Side-chain changes in a minibinder against a Bartonella effector protein

A lone tryptophan sits on a helix of the target, a Bartonella effector protein containing a BID domain, beside a surface of alanine, leucine, lysine and tyrosine side chains. A 66-residue helical minibinder is modelled against this site. All structures and outcomes described here are computed predictions about the interface, not measurements.

Target sequence, possibly one domain of the protein: MSDIAQISVATARIPQTYANAKTALYNCVSVDECQSWADKAAALASYAKQAKDEELMRMATRIRDRAIRRAGELLKQIEPKRGANQNIGAAADTKVLTRTDAAEQAGMSKRQAVTAIRVANVPAEQFEKLVESSTPPTVTKLAEMGTTPAPKPIIDLHGRDPGEFNRSLHFVGDVEEYARQAAEFDLERLLPGLIPAEAERLRAAIQKIDGVHDQIITRI

Starting binder: MTISEKADELLSKLSERFEGVSSFDEALAIVGEASDEFIKKNPDEEEAREITREIHLIVMLFFEPN

Here is the predicted structure of the unmutated complex.
Amino acid sequence: MSDIAQISVATARIPQTYANAKTALYNCVSVDECQSWADKAAALASYAKQAKDEELMRMATRIRDRAIRRAGELLKQIEPKRGANQNIGAAADTKVLTRTDAAEQAGMSKRQAVTAIRVANVPAEQFEKLVESSTPPTVTKLAEMGTTPAPKPIIDLHGRDPGEFNRSLHFVGDVEEYARQAAEFDLERLLPGLIPAEAERLRAAIQKIDGVHDQIITRI
Amino acid sequence: MTISEKADELLSKLSERFEGVSSFDEALAIVGEASDEFIKKNPDEEEAREITREIHLIVMLFFEPN
């Protein structure tokens, strides 16, 4: 904190860039300060959207992502137990009053604390690449990636940037998971049990699905 | 004058508007209003937006209600 003095708005010297914000967040040691940064960045992003200022919106989004990741890093340092293997990331959802207490003191809900910890689980190299890209991800997107444990072996991207690769992988995986679930339906048991209103809802949903499947099959 | 120097001038003119401000949302509204006025008066819109972005970042970085 000593590097960045509290300034008076009347006489401030302006050394500040996005780089200075990154440094301040990297050096942050307080969960409540990190959450304050995240809240301010969210407000700034909302302003930038209304003002149609894409550059400011990207900067605010990056700062929010970094603030939330830093909060998660700090929450993970609050050790709940001795002698347990601490490298498992399940702590926030089952958990330790100490982390919950720190999150509450910072004004975070339990869900926000879980989200922050998940963002902190994203490998640093991947986080930096995504956050500094031209389309920085949302906190929610980063948190989803932080629930995927596999550190990545070398993968051939087939000439795609990591964002394109990840979108394609998730799309195919989602379709594969749907296929597995659909194959498990016990139609002989389930269909006779439908009332007419439920059958109508099902027909409407299937029509939408059929349209999407037709587009996919004809265009791949 | 550089972008940073022009941003410093504009920020110093805002200092009285921040008196009694109790939340970042209030400070952001003040900066937004001042930014709109500045952009309208500045013939170089790209430069004006760079200046106002710098001020928004400075206020976010250093604003404390206490």

Each trial mutates the best design so far, called the incumbent, and is compared with it.

In trial 1, Leu61Pro+Phe62Asp makes a far poorer predicted binder than the incumbent. Both positions lie on binder helix 3, where Leu61 rests against target Ala21 and Trp37, and Phe62 against target Ile4. The variant cannot be placed reliably. Proline may distort the helix and aspartate puts a charge at a nonpolar contact, but their effects are not separated.

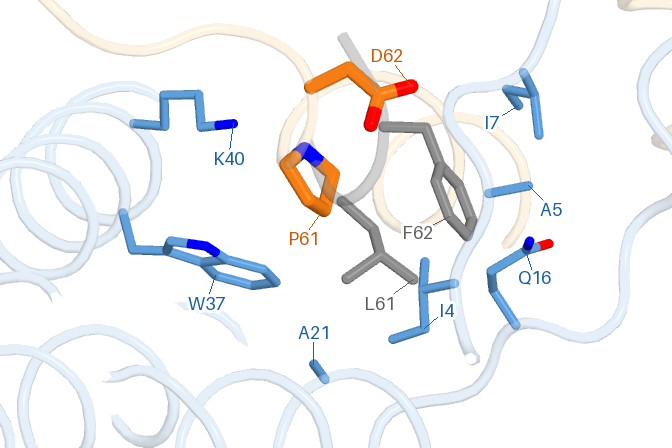
Leu61Pro+Phe62Asp laid onto the earlier pose near target Ile4, Ala21 and Trp37, with old side chains gray, new ones orange and target residues blue. Throughout, dashed lines are the polar contacts of just the one model drawn; the text follows the consensus of the predictions, so the two can differ.

Under Leu28Trp, in trial 2, predicted affinity moves sharply downward. Leu28, on binder helix 2, meets target Ala43, Leu44 and Tyr47, whereas tryptophan misses Tyr47. The binder shifts, gaining contacts around the end of helix 3 but losing the packing of its Arg53 on target Asp53 and its His56 on target Leu56. The indole is probably too bulky here.

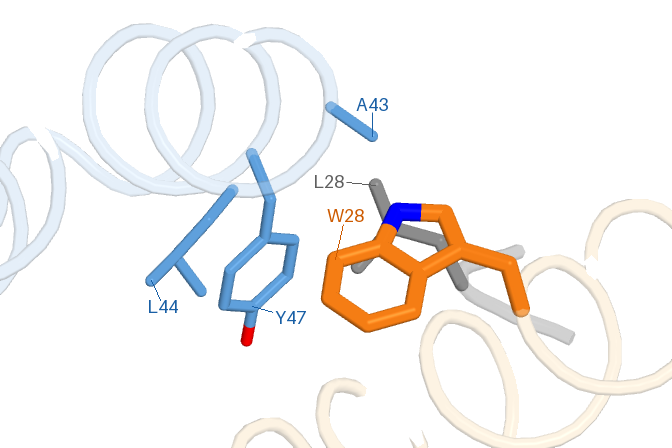
Leu28Trp beside target Ala43, Leu44 and Tyr47.

Where Phe18Trp+His56Glu is made, in trial 3, computed affinity falls steeply. Phe18, on binder helix 1, has no stable target contact, while His56, on helix 3, lies against target Leu44, Tyr47 and Leu56. No dependable pose remains. A carboxylate would suit that hydrophobic patch poorly, although the larger ring at position 18 could also disturb the binder's fold.

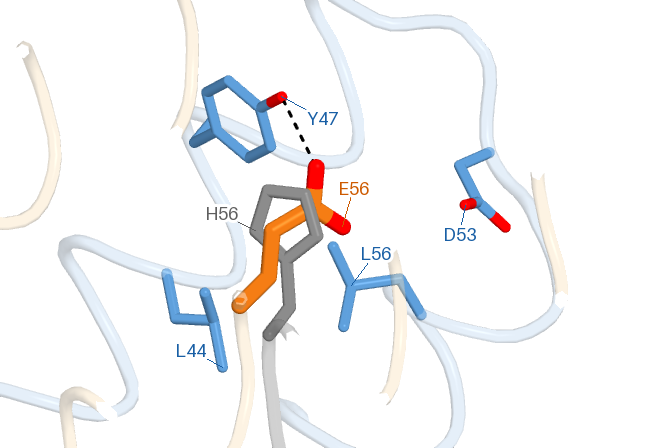
His56Glu beside target Leu44, Tyr47, Asp53 and Leu56.

The Ala7Tyr+Phe62Trp variant of trial 4 looks neither better nor worse than the incumbent in the prediction. Tyrosine gives position 7, on binder helix 1, a new contact with target Val9, and Trp62 reaches target Ile7 as well as Ile4. In the shifted pose, binder Phe63 gains a backbone hydrogen bond to target Lys40. These additions bring no net benefit, and the mutations are not kept.

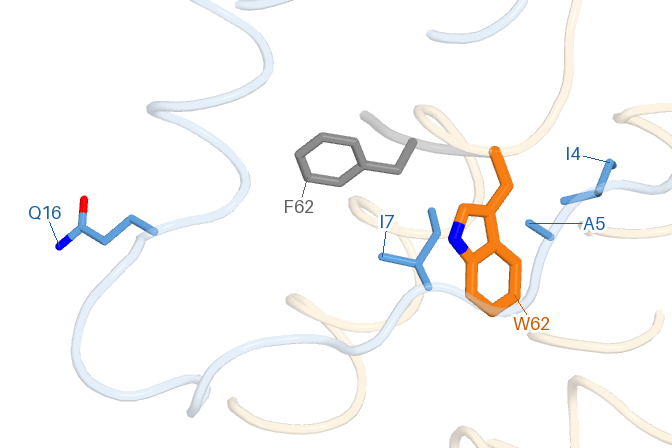
Phe62Trp beside target Ile4 and Ile7.

For Asp8Lys+Arg53Lys, in trial 5, the computed verdict is much weaker binding. Asp8, on binder helix 1, makes no lasting target contact. Arg53, on helix 3, forms a salt bridge with target Asp53 and lies along Glu55 and Leu56. The variant has no credible placement. Lysine keeps the charge but may lack the reach and hydrogen-bonding geometry of arginine, though Asp8Lys could share the blame.

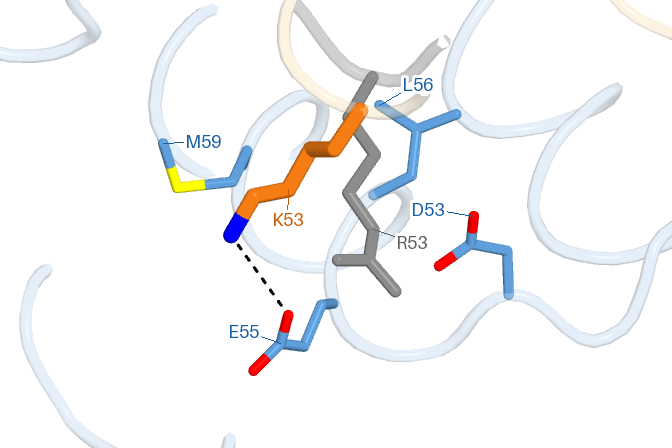
Arg53Lys beside target Asp53, Glu55 and Leu56.

In trial 6, Asp8Glu is predicted to make the design bind no differently. The longer side chain reaches target Val9, which aspartate does not, but this touch apparently adds little. The starting design remains the incumbent.

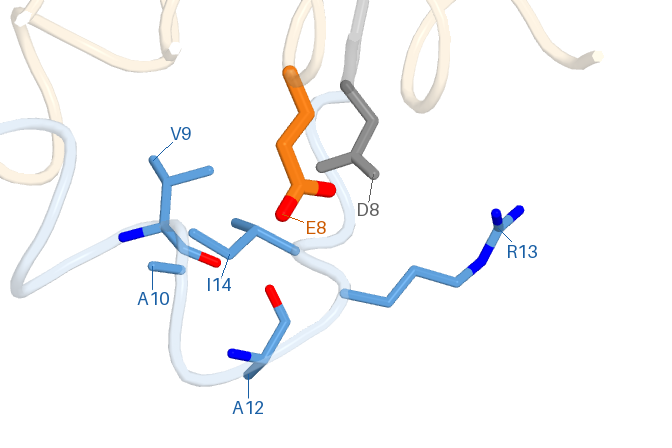
Asp8Glu beside target Val9 and Arg13.

Relative to the incumbent, Leu61Met in trial 7 makes a better predicted binder. Methionine keeps leucine's contacts with target Ala21 and Trp37 and extends to Thr17 and Asn20, while binder Met60 now also meets target Trp37. A longer, flexible side chain seems to follow this surface more closely. The variant becomes the incumbent.

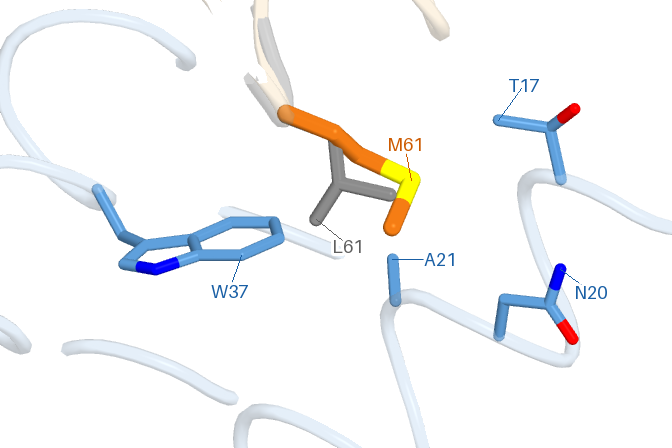
Leu61Met beside target Thr17, Asn20, Ala21 and Trp37, with the old binder laid onto the new pose.

Under Phe24Asp+Glu50Ile, in trial 8, expected affinity moves far downward. Phe24, on binder helix 2, covers target Lys40 and Ala43, while Glu50, on helix 3, has no consistent target partner. The variant's pose is uncertain. Loss of the ring is a plausible cause, even with a lysine nearby to attract aspartate, but Glu50Ile may contribute.

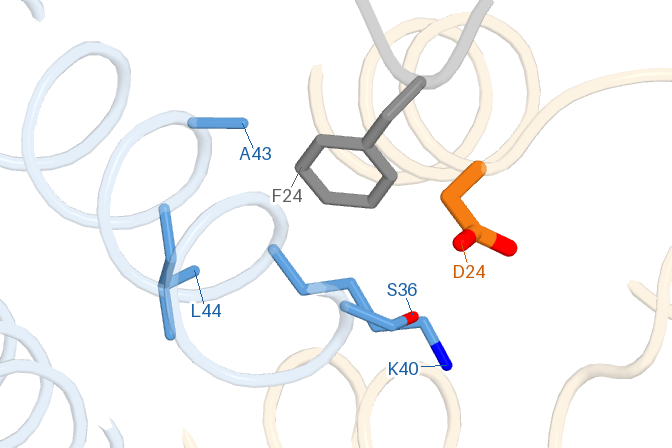
Phe24Asp beside target Lys40 and Ala43.

Where Arg53His is made, in trial 9, predicted affinity slips. Histidine still touches target Asp53, Glu55, Leu56 and Met59, but a hydrogen bond replaces the salt bridge to Asp53. The pose shifts, bringing binder Leu57 against target Tyr18, which apparently does not make up for the lost charge pair.

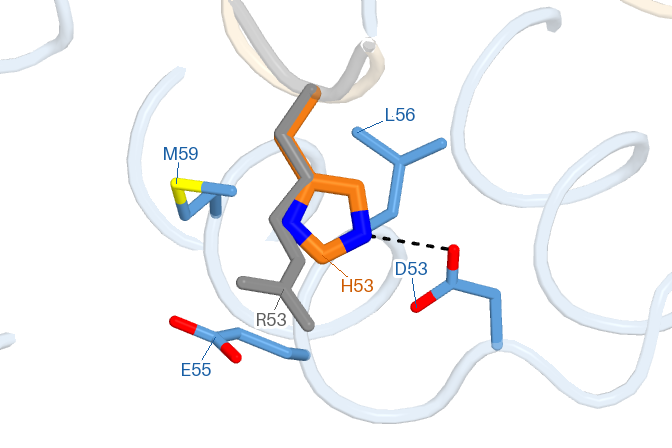
Arg53His beside target Asp53, Glu55, Leu56 and Met59, with the old binder laid onto the new pose.

The Glu5Leu+Met61Leu variant of trial 10 looks, as modelled, like a worse binder than the incumbent. Position 5, on binder helix 1, makes no persistent target contact with either side chain. Back at leucine, position 61 loses target Thr17 and Asn20, the pose moves, and binder Met60 leaves target Trp37. This mirrors trial 7, so the reversion is the likely cause.

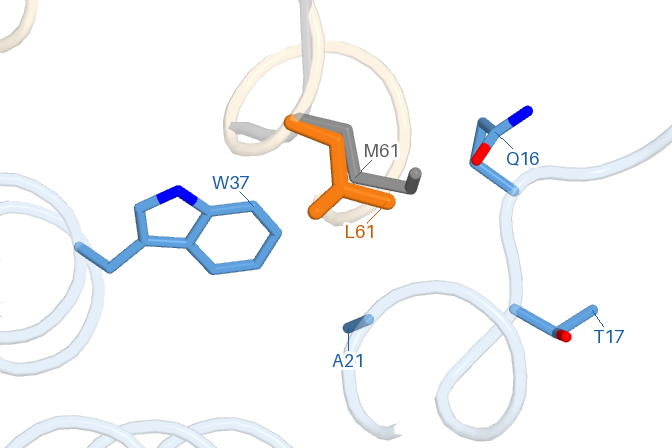
Met61Leu beside target Thr17, Ala21 and Trp37, with the old binder laid onto the new pose.

For Phe24Val, in trial 11, the predicted verdict is weaker binding. Valine retains target Lys40 but not Ala43. As the binder shifts, its Arg53, Leu57 and Met60 lose packing against target Asp53, Met59 and Ala41, respectively. The large ring may therefore help seat helix 3 as well as supplying contacts of its own.

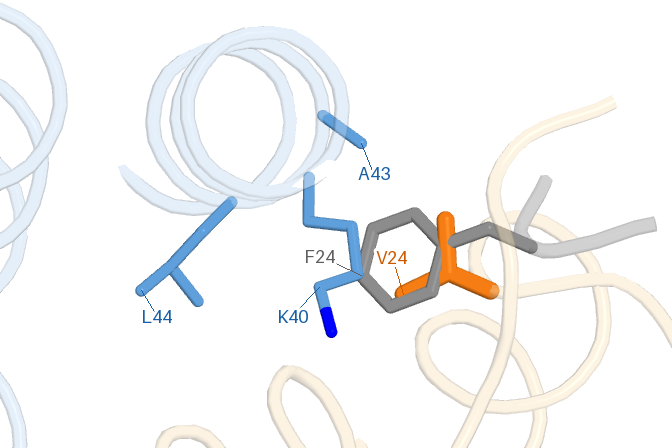
Phe24Val beside target Lys40, Ala43 and Leu44.

In trial 12, Met60Leu is predicted to make the design bind better. Met60, on binder helix 3, sits among target Trp37, Lys40, Ala41 and Ile63, with a backbone hydrogen bond to Lys40. Leucine preserves all of this in an adjusted pose and adds target Leu44, suggesting that its branched shape fills the pocket more fully. The mutation joins Leu61Met in the incumbent.

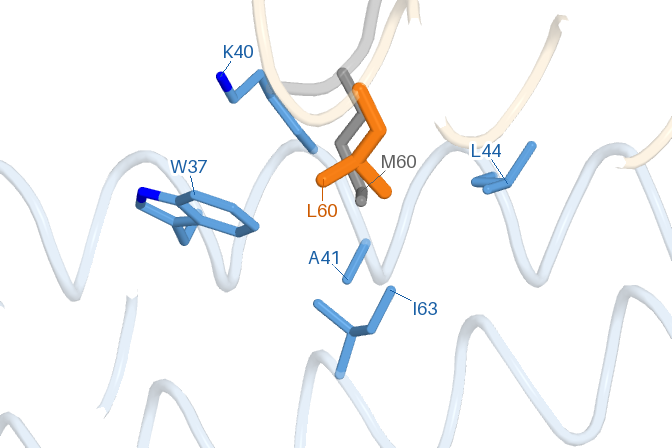
Met60Leu among target Trp37, Lys40, Ala41, Leu44 and Ile63.

Relative to this new incumbent, Arg53His in trial 13 makes a far poorer predicted binder. The salt bridge to target Asp53 again gives way to a hydrogen bond, and histidine adds a contact with target Met59. The charge pair again appears important, although the contacts do not explain why the penalty is larger than in trial 9.

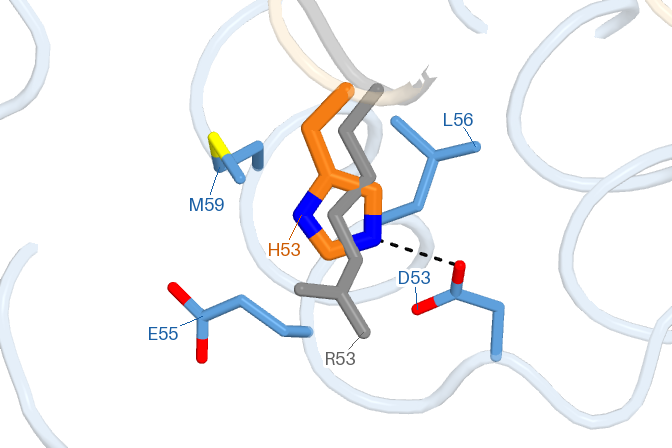
Arg53His beside target Asp53, Glu55, Leu56 and Met59.

Under Ser35Leu, in trial 14, computed affinity drops markedly. Ser35, on binder helix 2, only grazes target Tyr47, and leucine finds no stable target partner. The binder repositions, so that its Ser4 meets target Pro15 and its Leu11 and Phe63 meet target Val9. However, binder Leu28 loses target Ala43, and binder Glu54 loses a hydrogen bond to target Thr17. The harm seems indirect, perhaps from added bulk altering how the helices sit.

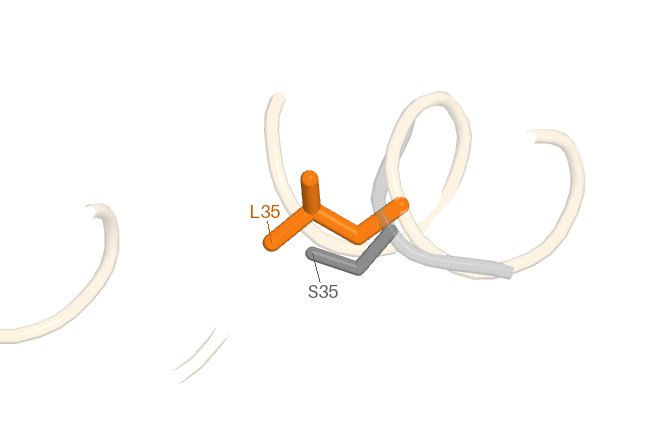
Ser35Leu, with the old binder laid onto the new pose and no target residue near enough to draw.

Where Ser4Ile+His56Phe is made, in trial 15, predicted affinity climbs. On binder helix 1, Ser4 scarcely reaches target Arg13, whereas isoleucine rests on target Pro15 in a shifted pose. Binder Phe56 keeps histidine's contacts with target Leu44, Tyr47 and Leu56, and its nonpolar ring plausibly suits them better. Either mutation or both could supply the gain, and both are kept.

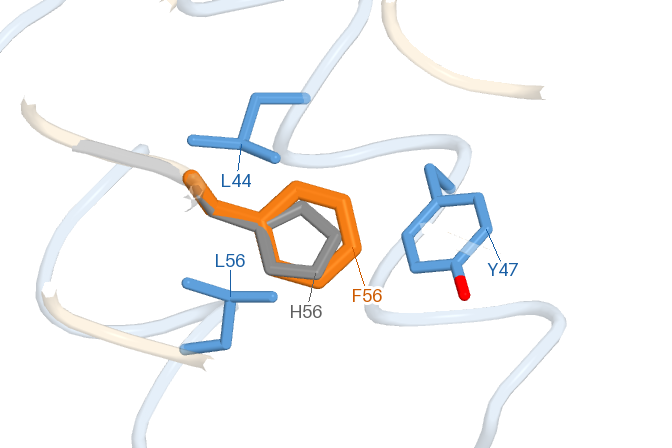
His56Phe beside target Leu44, Tyr47 and Leu56, with the old binder laid onto the new pose.

The best design overall carries Ser4Ile+His56Phe+Met60Leu+Leu61Met. It is predicted to bind far better than the starting design, and its interface is modelled with confidence.

Final binder: MTIIEKADELLSKLSERFEGVSSFDEALAIVGEASDEFIKKNPDEEEAREITREIFLIVLMFFEPN

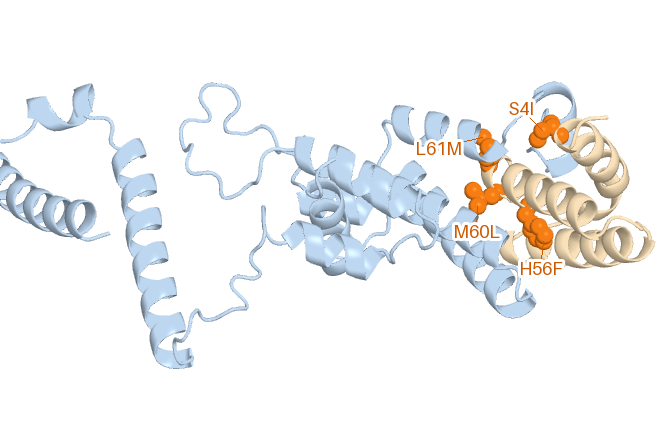
The whole final complex, with the target pale blue, the binder pale orange and side chains that differ from the start as orange spheres.

The predictions favor a hydrophobic face on binder helix 3, shaped to the surface around target Trp37 and Leu44. Leucine is preferred at position 60 and methionine at 61, so the same pair of residues ranks oppositely at neighboring sites. Binder Phe56 is favored in combination with binder Ile4, and Leu57 extends the packing to target Tyr18 and Met59. Alongside this face, the predictions favor arginine at 53 for its salt bridge to target Asp53, and the best design retains hydrogen bonds from binder Glu54 to target Thr17. On helix 2, they favor a large ring at 24, leucine at 28 and a small serine at 35.

The substitutions to avoid, on the same evidence, are valine at 24, tryptophan at 28, leucine at 35 and histidine at 53. Acidic residues at 24, 56 or 62, lysine at 53 and proline at 61 are also suspect, although each appears only in a double mutant. Extra contacts with target Ile7 and Val9 bring no predicted gain in these variants.